Q: The target is an oxidoreductase-like domain-containing protein from Burkholderiales, possibly just one domain of it: MISDDALQQWTPTERREAQALVRAVLDRARTLGVALSDPPPEPTNCCDSDCIGCVWEAYCGEVAYWRDESILRWTD

The starting binder is a nanobody, numbered sequentially along its chain: EVQLVESGGGVVQPGGSLRLSCVASRITVSYHDMAWYRQTPGNQRDWLATILSDGFPPYADSVKGRFTVSRDNAKNTVYLQMNSLRPEDTALYYCRDDYYEYWGQGTLVTVSS

Co-folded model of the target and the binder:
Amino acid sequence: MISDDALQQWTPTERREAQALVRAVLDRARTLGVALSDPPPEPTNCCDSDCIGCVWEAYCGEVAYWRDESILRWTD
Amino acid sequence: EVQLVESGGGVVQPGGSLRLSCVASRITVSYHDMAWYRQTPGNQRDWLATILSDGFPPYADSVKGRFTVSRDNAKNTVYLQMNSLRPEDTALYYCRDDYYEYWGQGTLVTVSS
């Protein structure tokens, strides 16, 4: 079970990191019996090869914000 | 009882490299999330990196790009490869099993010219 230290300090910078952080937060909440809001939806309007505006960078920011809000539900 | 034994610490010049090892007993390192922390005198232990049980390794911003965590399941060992070491990396480095919340005894790393 990942520590709260790691969850709070993890900064996702790419698609795979954001996906792993979502999984880690949901797993932590499930173990603690805490209900969370839905994670940010993954982008569906960008291909895997080359995306203008780097929608995955924006997604990483959304996941980090959702992680911060989620952690507060079991750290308060 | 679970034991975590860190090794590989020592004295190194700035810009140098070291590899730390954490050998575990009575647990299987691939089944648990394993972490590295460090501590300077008078401060709390700082999280550095975790290798998740599925093998994904998140890092703290202060060490990302310089430190690499890895695992050798055959040796039941977790490693921390530290590159581009700086004087502020001087600390006691701890291995932790995040499932049972056990700590090792620590291995000292000193970075000085």

Where do they meet?

A: The target offers loop residues M1, I2, S3, W10, T11 and T13, and helical residues D5, A6, Q9, R16, E17, A20 and R23. The nanobody faces them with loops and framework alike. Every structure here, and every gain, loss or tie, is a computational estimate rather than a measurement.

Q: The binder's D33, in CDR1, lies against the target's M1 and I2 and hydrogen-bonds to their backbone. Could D33A give a tighter hold?

A: No, the predicted hold is looser, and no reliable pose emerges. Alanine has no side-chain oxygens to accept those bonds, which may explain it.

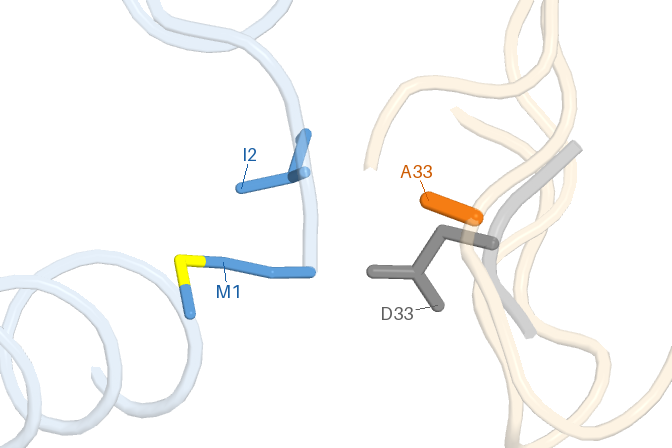
D33A beside the target's M1 and I2, with the old side chain gray, the new one orange and target residues blue. In every panel, a dashed line is a polar contact in that particular model; the discussion ignores those that don't recur across predictions.

Q: D98, in CDR3, grazes the target's M1, I2 and S3. Rate D98E as a modification to binding.

A: Harmful, the model suggests, and the binder's placement becomes uncertain. The charge is preserved, so the extra length may be the problem.

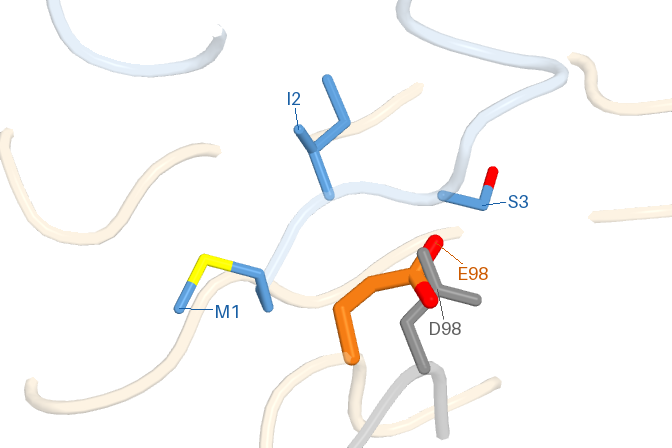
D98E with the target's M1, I2 and S3.

Q: L52, in CDR2, rests on the target's I2 and W10, while D98 makes that light contact. How does L52P/D98G change affinity?

A: It probably lowers it, with no convincing pose predicted. Proline could distort CDR2 and glycine removes a carboxylate, but their effects can't be separated.

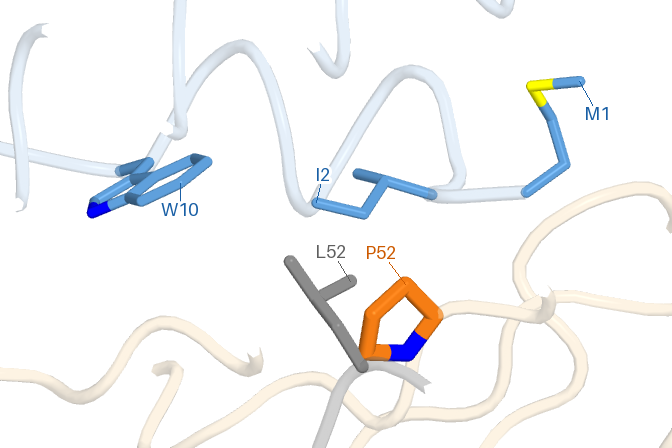
L52P with the target's M1, I2 and W10.

Q: P58, in CDR2, sits against the target's W10. Up, down or flat for P58G?

A: Flat, by prediction. Glycine only brushes W10, so the proline ring seems dispensable. The starting design remains the running best.

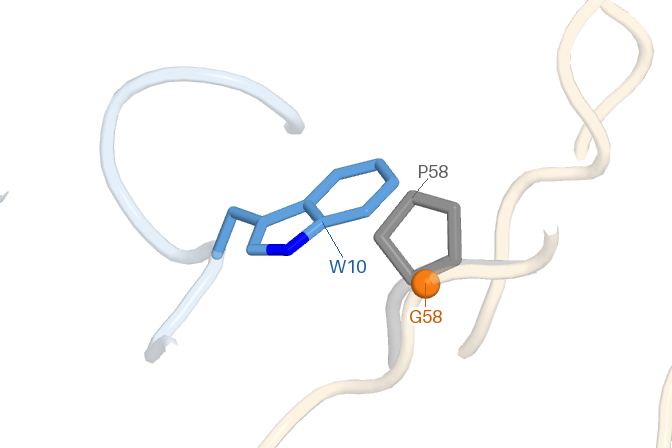
P58G beside the target's W10.

Q: In CDR2, T50 skims the target's A6, and F56 covers its W10, R16, E17 and A20. Could T50Y/F56A tighten the hold?

A: No, a looser hold is expected, and the model finds no dependable pose. Tyrosine may crowd the interface, or alanine may cover too little of it.

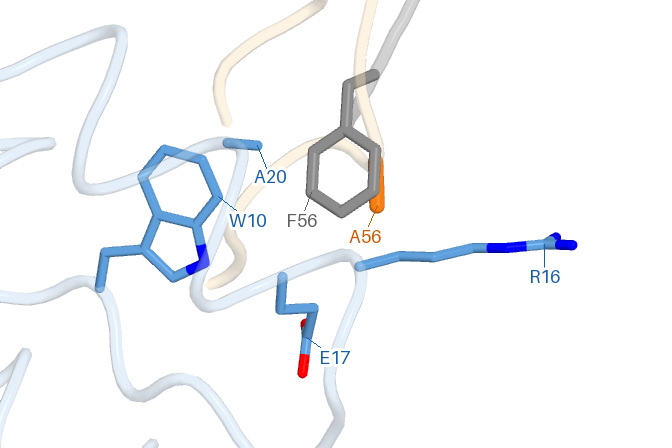
F56A, laid onto the earlier design's pose, with the target's W10, R16, E17 and A20.

Q: L52 touches the target's I2 and W10, and D54, also in CDR2, just reaches its R23. Rate L52E/D54Y.

A: Most likely harmful to predicted binding, leaving the pose unresolved. A charge against hydrophobic residues is a plausible cost, though the tyrosine could also contribute.

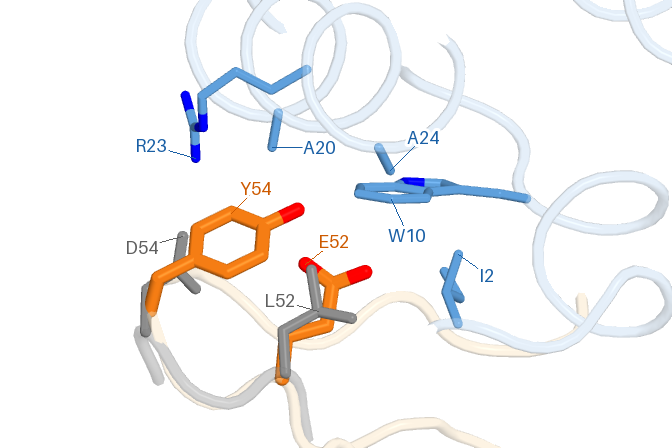
L52E/D54Y, laid onto the earlier design's pose, with the target's I2, W10, A20, R23 and A24.

Q: The binder's Y59, in CDR2, has only a glancing contact with the target's Q9. How does Y59R change affinity?

A: The prediction lowers it and gives no trustworthy pose. So faint a contact doesn't explain the loss.

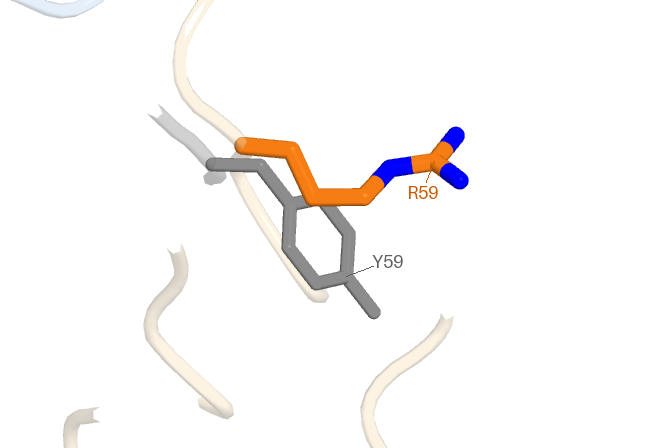
Y59R, with no target residue close enough to be drawn.

Q: Back to D33 and its bonds to the backbone of the target's M1 and I2. Up, down or flat for D33L?

A: Down, as computed, with no settled pose. Leucine is near aspartate in shape but nonpolar, suggesting that filling the space is not enough.

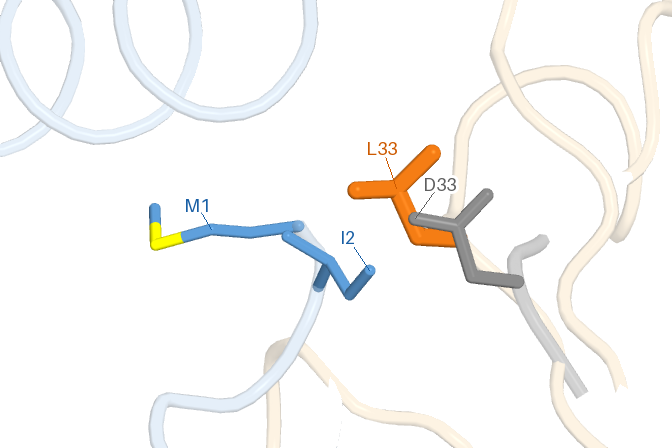
D33L beside the target's M1 and I2.

Q: D54 grazes the target's R23, and R96, in CDR3, grazes its S3. Could D54V/R96T give a tighter hold?

A: No, the modelled hold is looser and the pose unreliable. Two charges vanish together, and these light contacts don't reveal which swap matters.

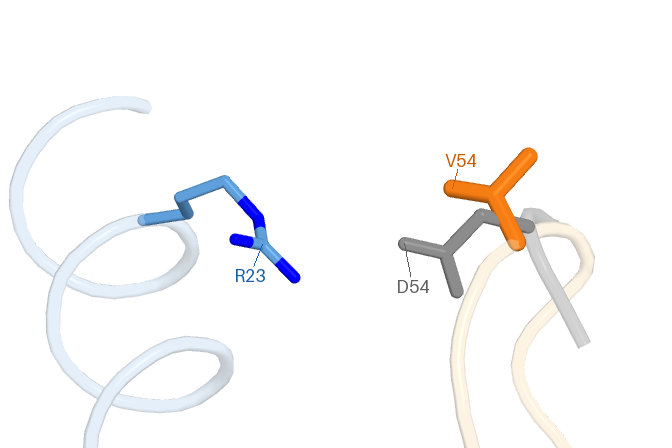
D54V beside the target's R23.

Q: F56 spans the target's W10, R16, E17 and A20, while Y99, in CDR3, brushes its M1. Rate F56V/Y99D.

A: Beneficial, according to the prediction, and it becomes the running best. V56 rests on R16 and E17, and D99 has no consistent contact. The binder's Y59 and D61 gain backbone hydrogen bonds with the target's T11, and its K64 meets T13. However, D33 loses its packing on M1 and its bond to I2, and the binder's Y37 loses its bond to S3. A smaller side chain at 56 may let the binder reseat, but neither swap can be credited alone.

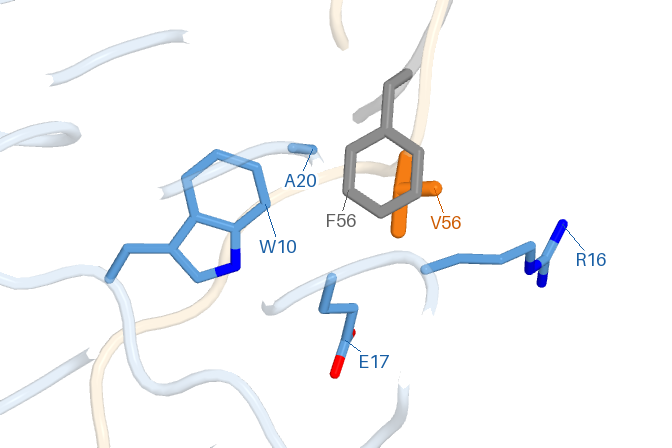
F56V with the target's W10, R16, E17 and A20.

Q: On that design, P57, in CDR2, hardly reaches the target's E17. How does P57V change affinity?

A: Predicted affinity rises, and the swap is carried forward. Valine hardly reaches E17 either, but the D33 bond to I2 and the Y37 bond to S3 return, and L52 packs on I2. The new backbone bonds to T11 disappear, as does contact between the binder's W47 and the target's W10. The benefit looks indirect, perhaps from freeing the CDR2 backbone.

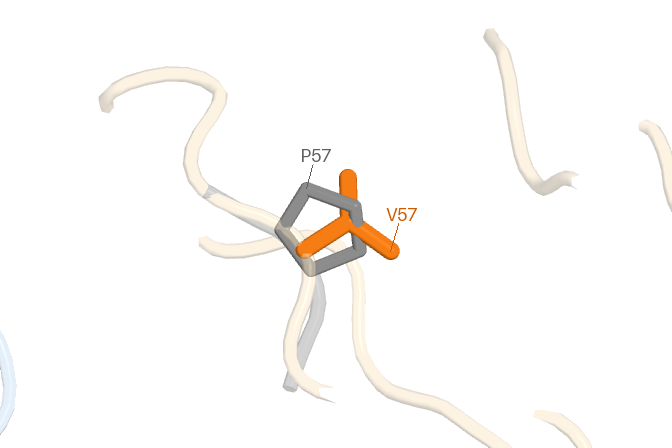
P57V, with no target residue near enough to be drawn.

Q: P58 still leans on the target's W10. Up, down or flat for P58A?

A: Up, in the model, making this the running best. Alanine keeps the W10 contact. W47 regains W10, D33 packs on I2, and D98 bonds to the backbone of S3, while L52 leaves W10 and V56 leaves A20. A methyl group may supply the packing glycine lacks without proline's constraint, though glycine was tried in a different background.

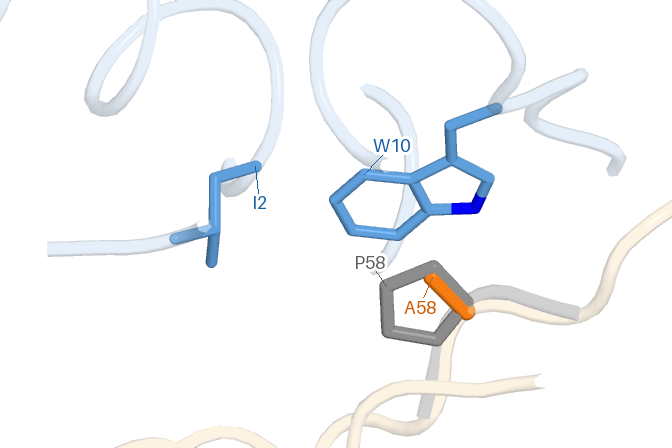
P58A with the target's I2 and W10.

Q: D54 now forms a salt bridge with the target's R23. Could D54S tighten the hold?

A: No, the expected hold stays similar, and the swap is not kept. Serine gives up the bridge and skims R16, while L52 regains W10. The bridge seems to add little, perhaps because water competes for it.

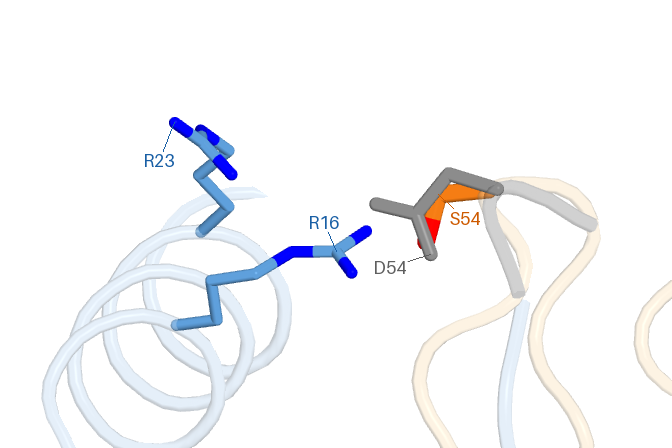
D54S with the target's R16 and R23.

Q: In the running best, D33 packs on the target's M1 and I2 and bonds to their backbone. Rate D33Y.

A: Harmful, the prediction says. Tyrosine touches both residues but makes neither bond. Y37 loses its bond to S3, W47 leaves W10, and L52 trades I2 for W10. Packing apparently cannot replace the hydrogen bonds.

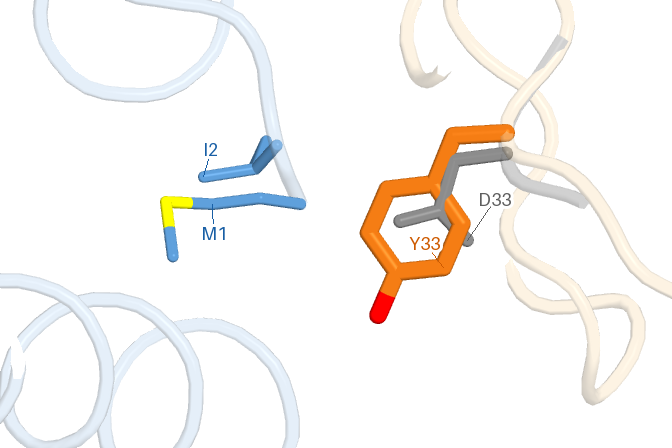
D33Y beside the target's M1 and I2.

Q: D98 now lies against the target's S3 and bonds to its backbone. How does D98N change affinity?

A: Predicted affinity falls sharply. Asparagine merely grazes M1 and S3, and D33 stops packing on I2, although L52 picks up W10. The size is nearly unchanged, so charge or hydrogen-bond acceptance probably matters. Together with D98E, this points to a carboxylate at just aspartate's reach.

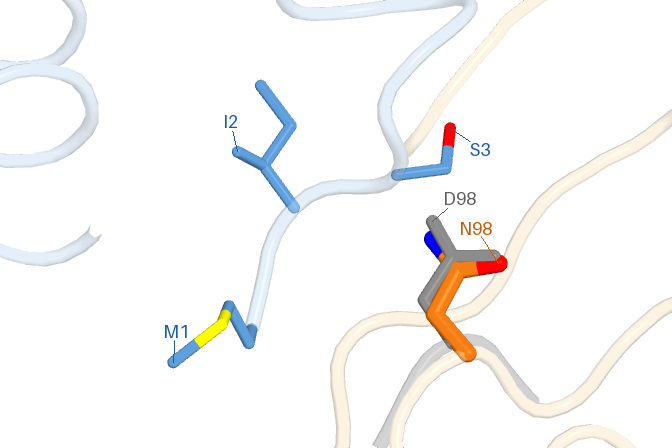
D98N with the target's M1, I2 and S3.

Q: L52 currently packs on the target's I2. Up, down or flat for L52I?

A: Flat, as modelled, so leucine stays. Isoleucine reaches both I2 and W10, suggesting that either branched hydrophobic side chain serves.

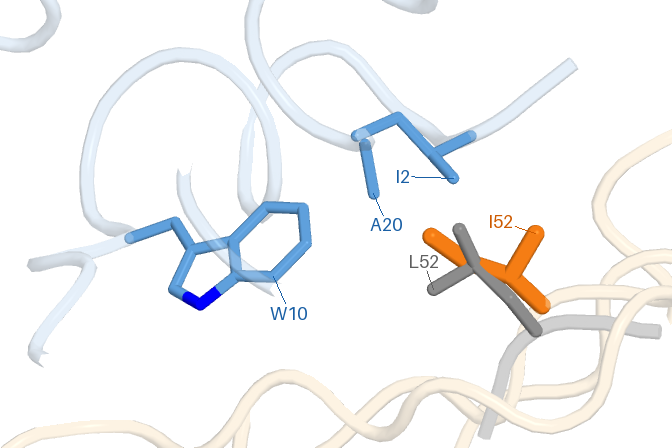
L52I with the target's I2, W10 and A20.

Q: D33 still holds the backbone of the target's M1 and I2. Could D33R give a tighter hold?

A: No, a far looser hold is predicted. Arginine touches both residues without the hydrogen bonds. D98 loses its grip on S3 and W47 leaves W10, while L52 gains W10. A long, positive donor probably suits neither the backbone NH groups nor the positive amino terminus of the modelled target chain.

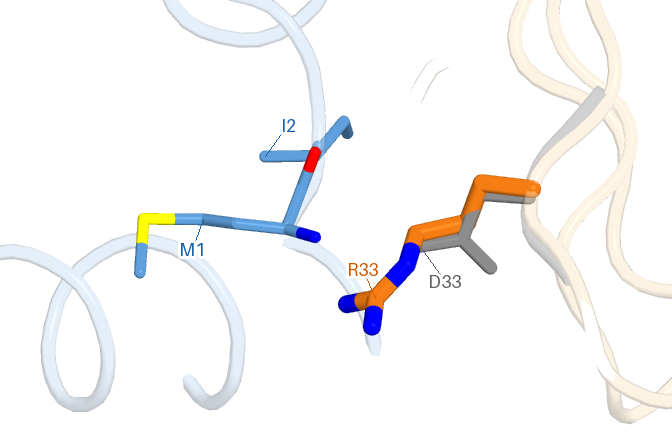
D33R beside the target's M1 and I2.

Q: Which design comes out best overall?

A: The one carrying F56V/P57V/P58A/Y99D. Its predicted binding is far better than the start's, and its interface is modelled with confidence. Its sequence is: EVQLVESGGGVVQPGGSLRLSCVASRITVSYHDMAWYRQTPGNQRDWLATILSDGVVAYADSVKGRFTVSRDNAKNTVYLQMNSLRPEDTALYYCRDDDYEYWGQGTLVTVSS

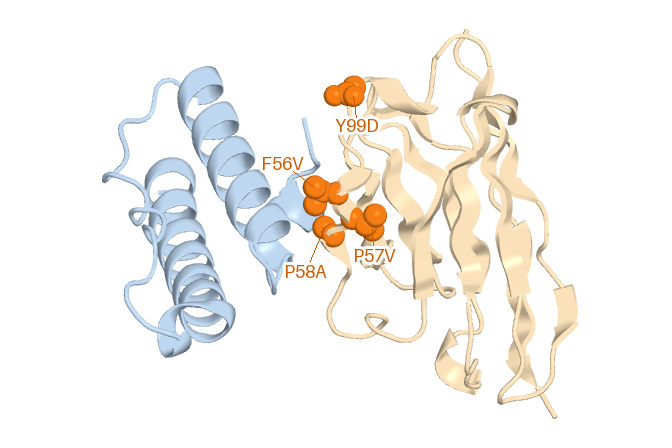
The whole final complex, with the target pale blue, the binder pale orange and side chains that differ from the start as orange spheres.

Q: What does this target want from a binder?

A: The predictions favor short, acidic side chains at the start of the target chain. The binder's D33 bonds to the backbone of M1 and I2, and D98 to that of S3. D99 also bonds to the backbone of M1 in the final model, though it is never tested alone.

They also favor modest hydrophobic side chains in CDR2: leucine or isoleucine at 52 against the target's I2, alanine at 58 against W10, and valine over proline at 57. Valine at 56 covers W10, R16 and E17, but its benefit is tied to Y99D.

The framework supplies the rest, with no step varying it. The binder's Y37 bonds to the target's S3 and D5, W47 packs from D5 to W10, D61 bonds to T11, and K64 engages T13 and E17. The bridge from D54 to R23 appears optional.

The predictions argue against arginine at 59, against proline or glutamate at 52 (each seen only in a pair), and most firmly against replacing D33 or D98, where even a close relative of aspartate can be costly.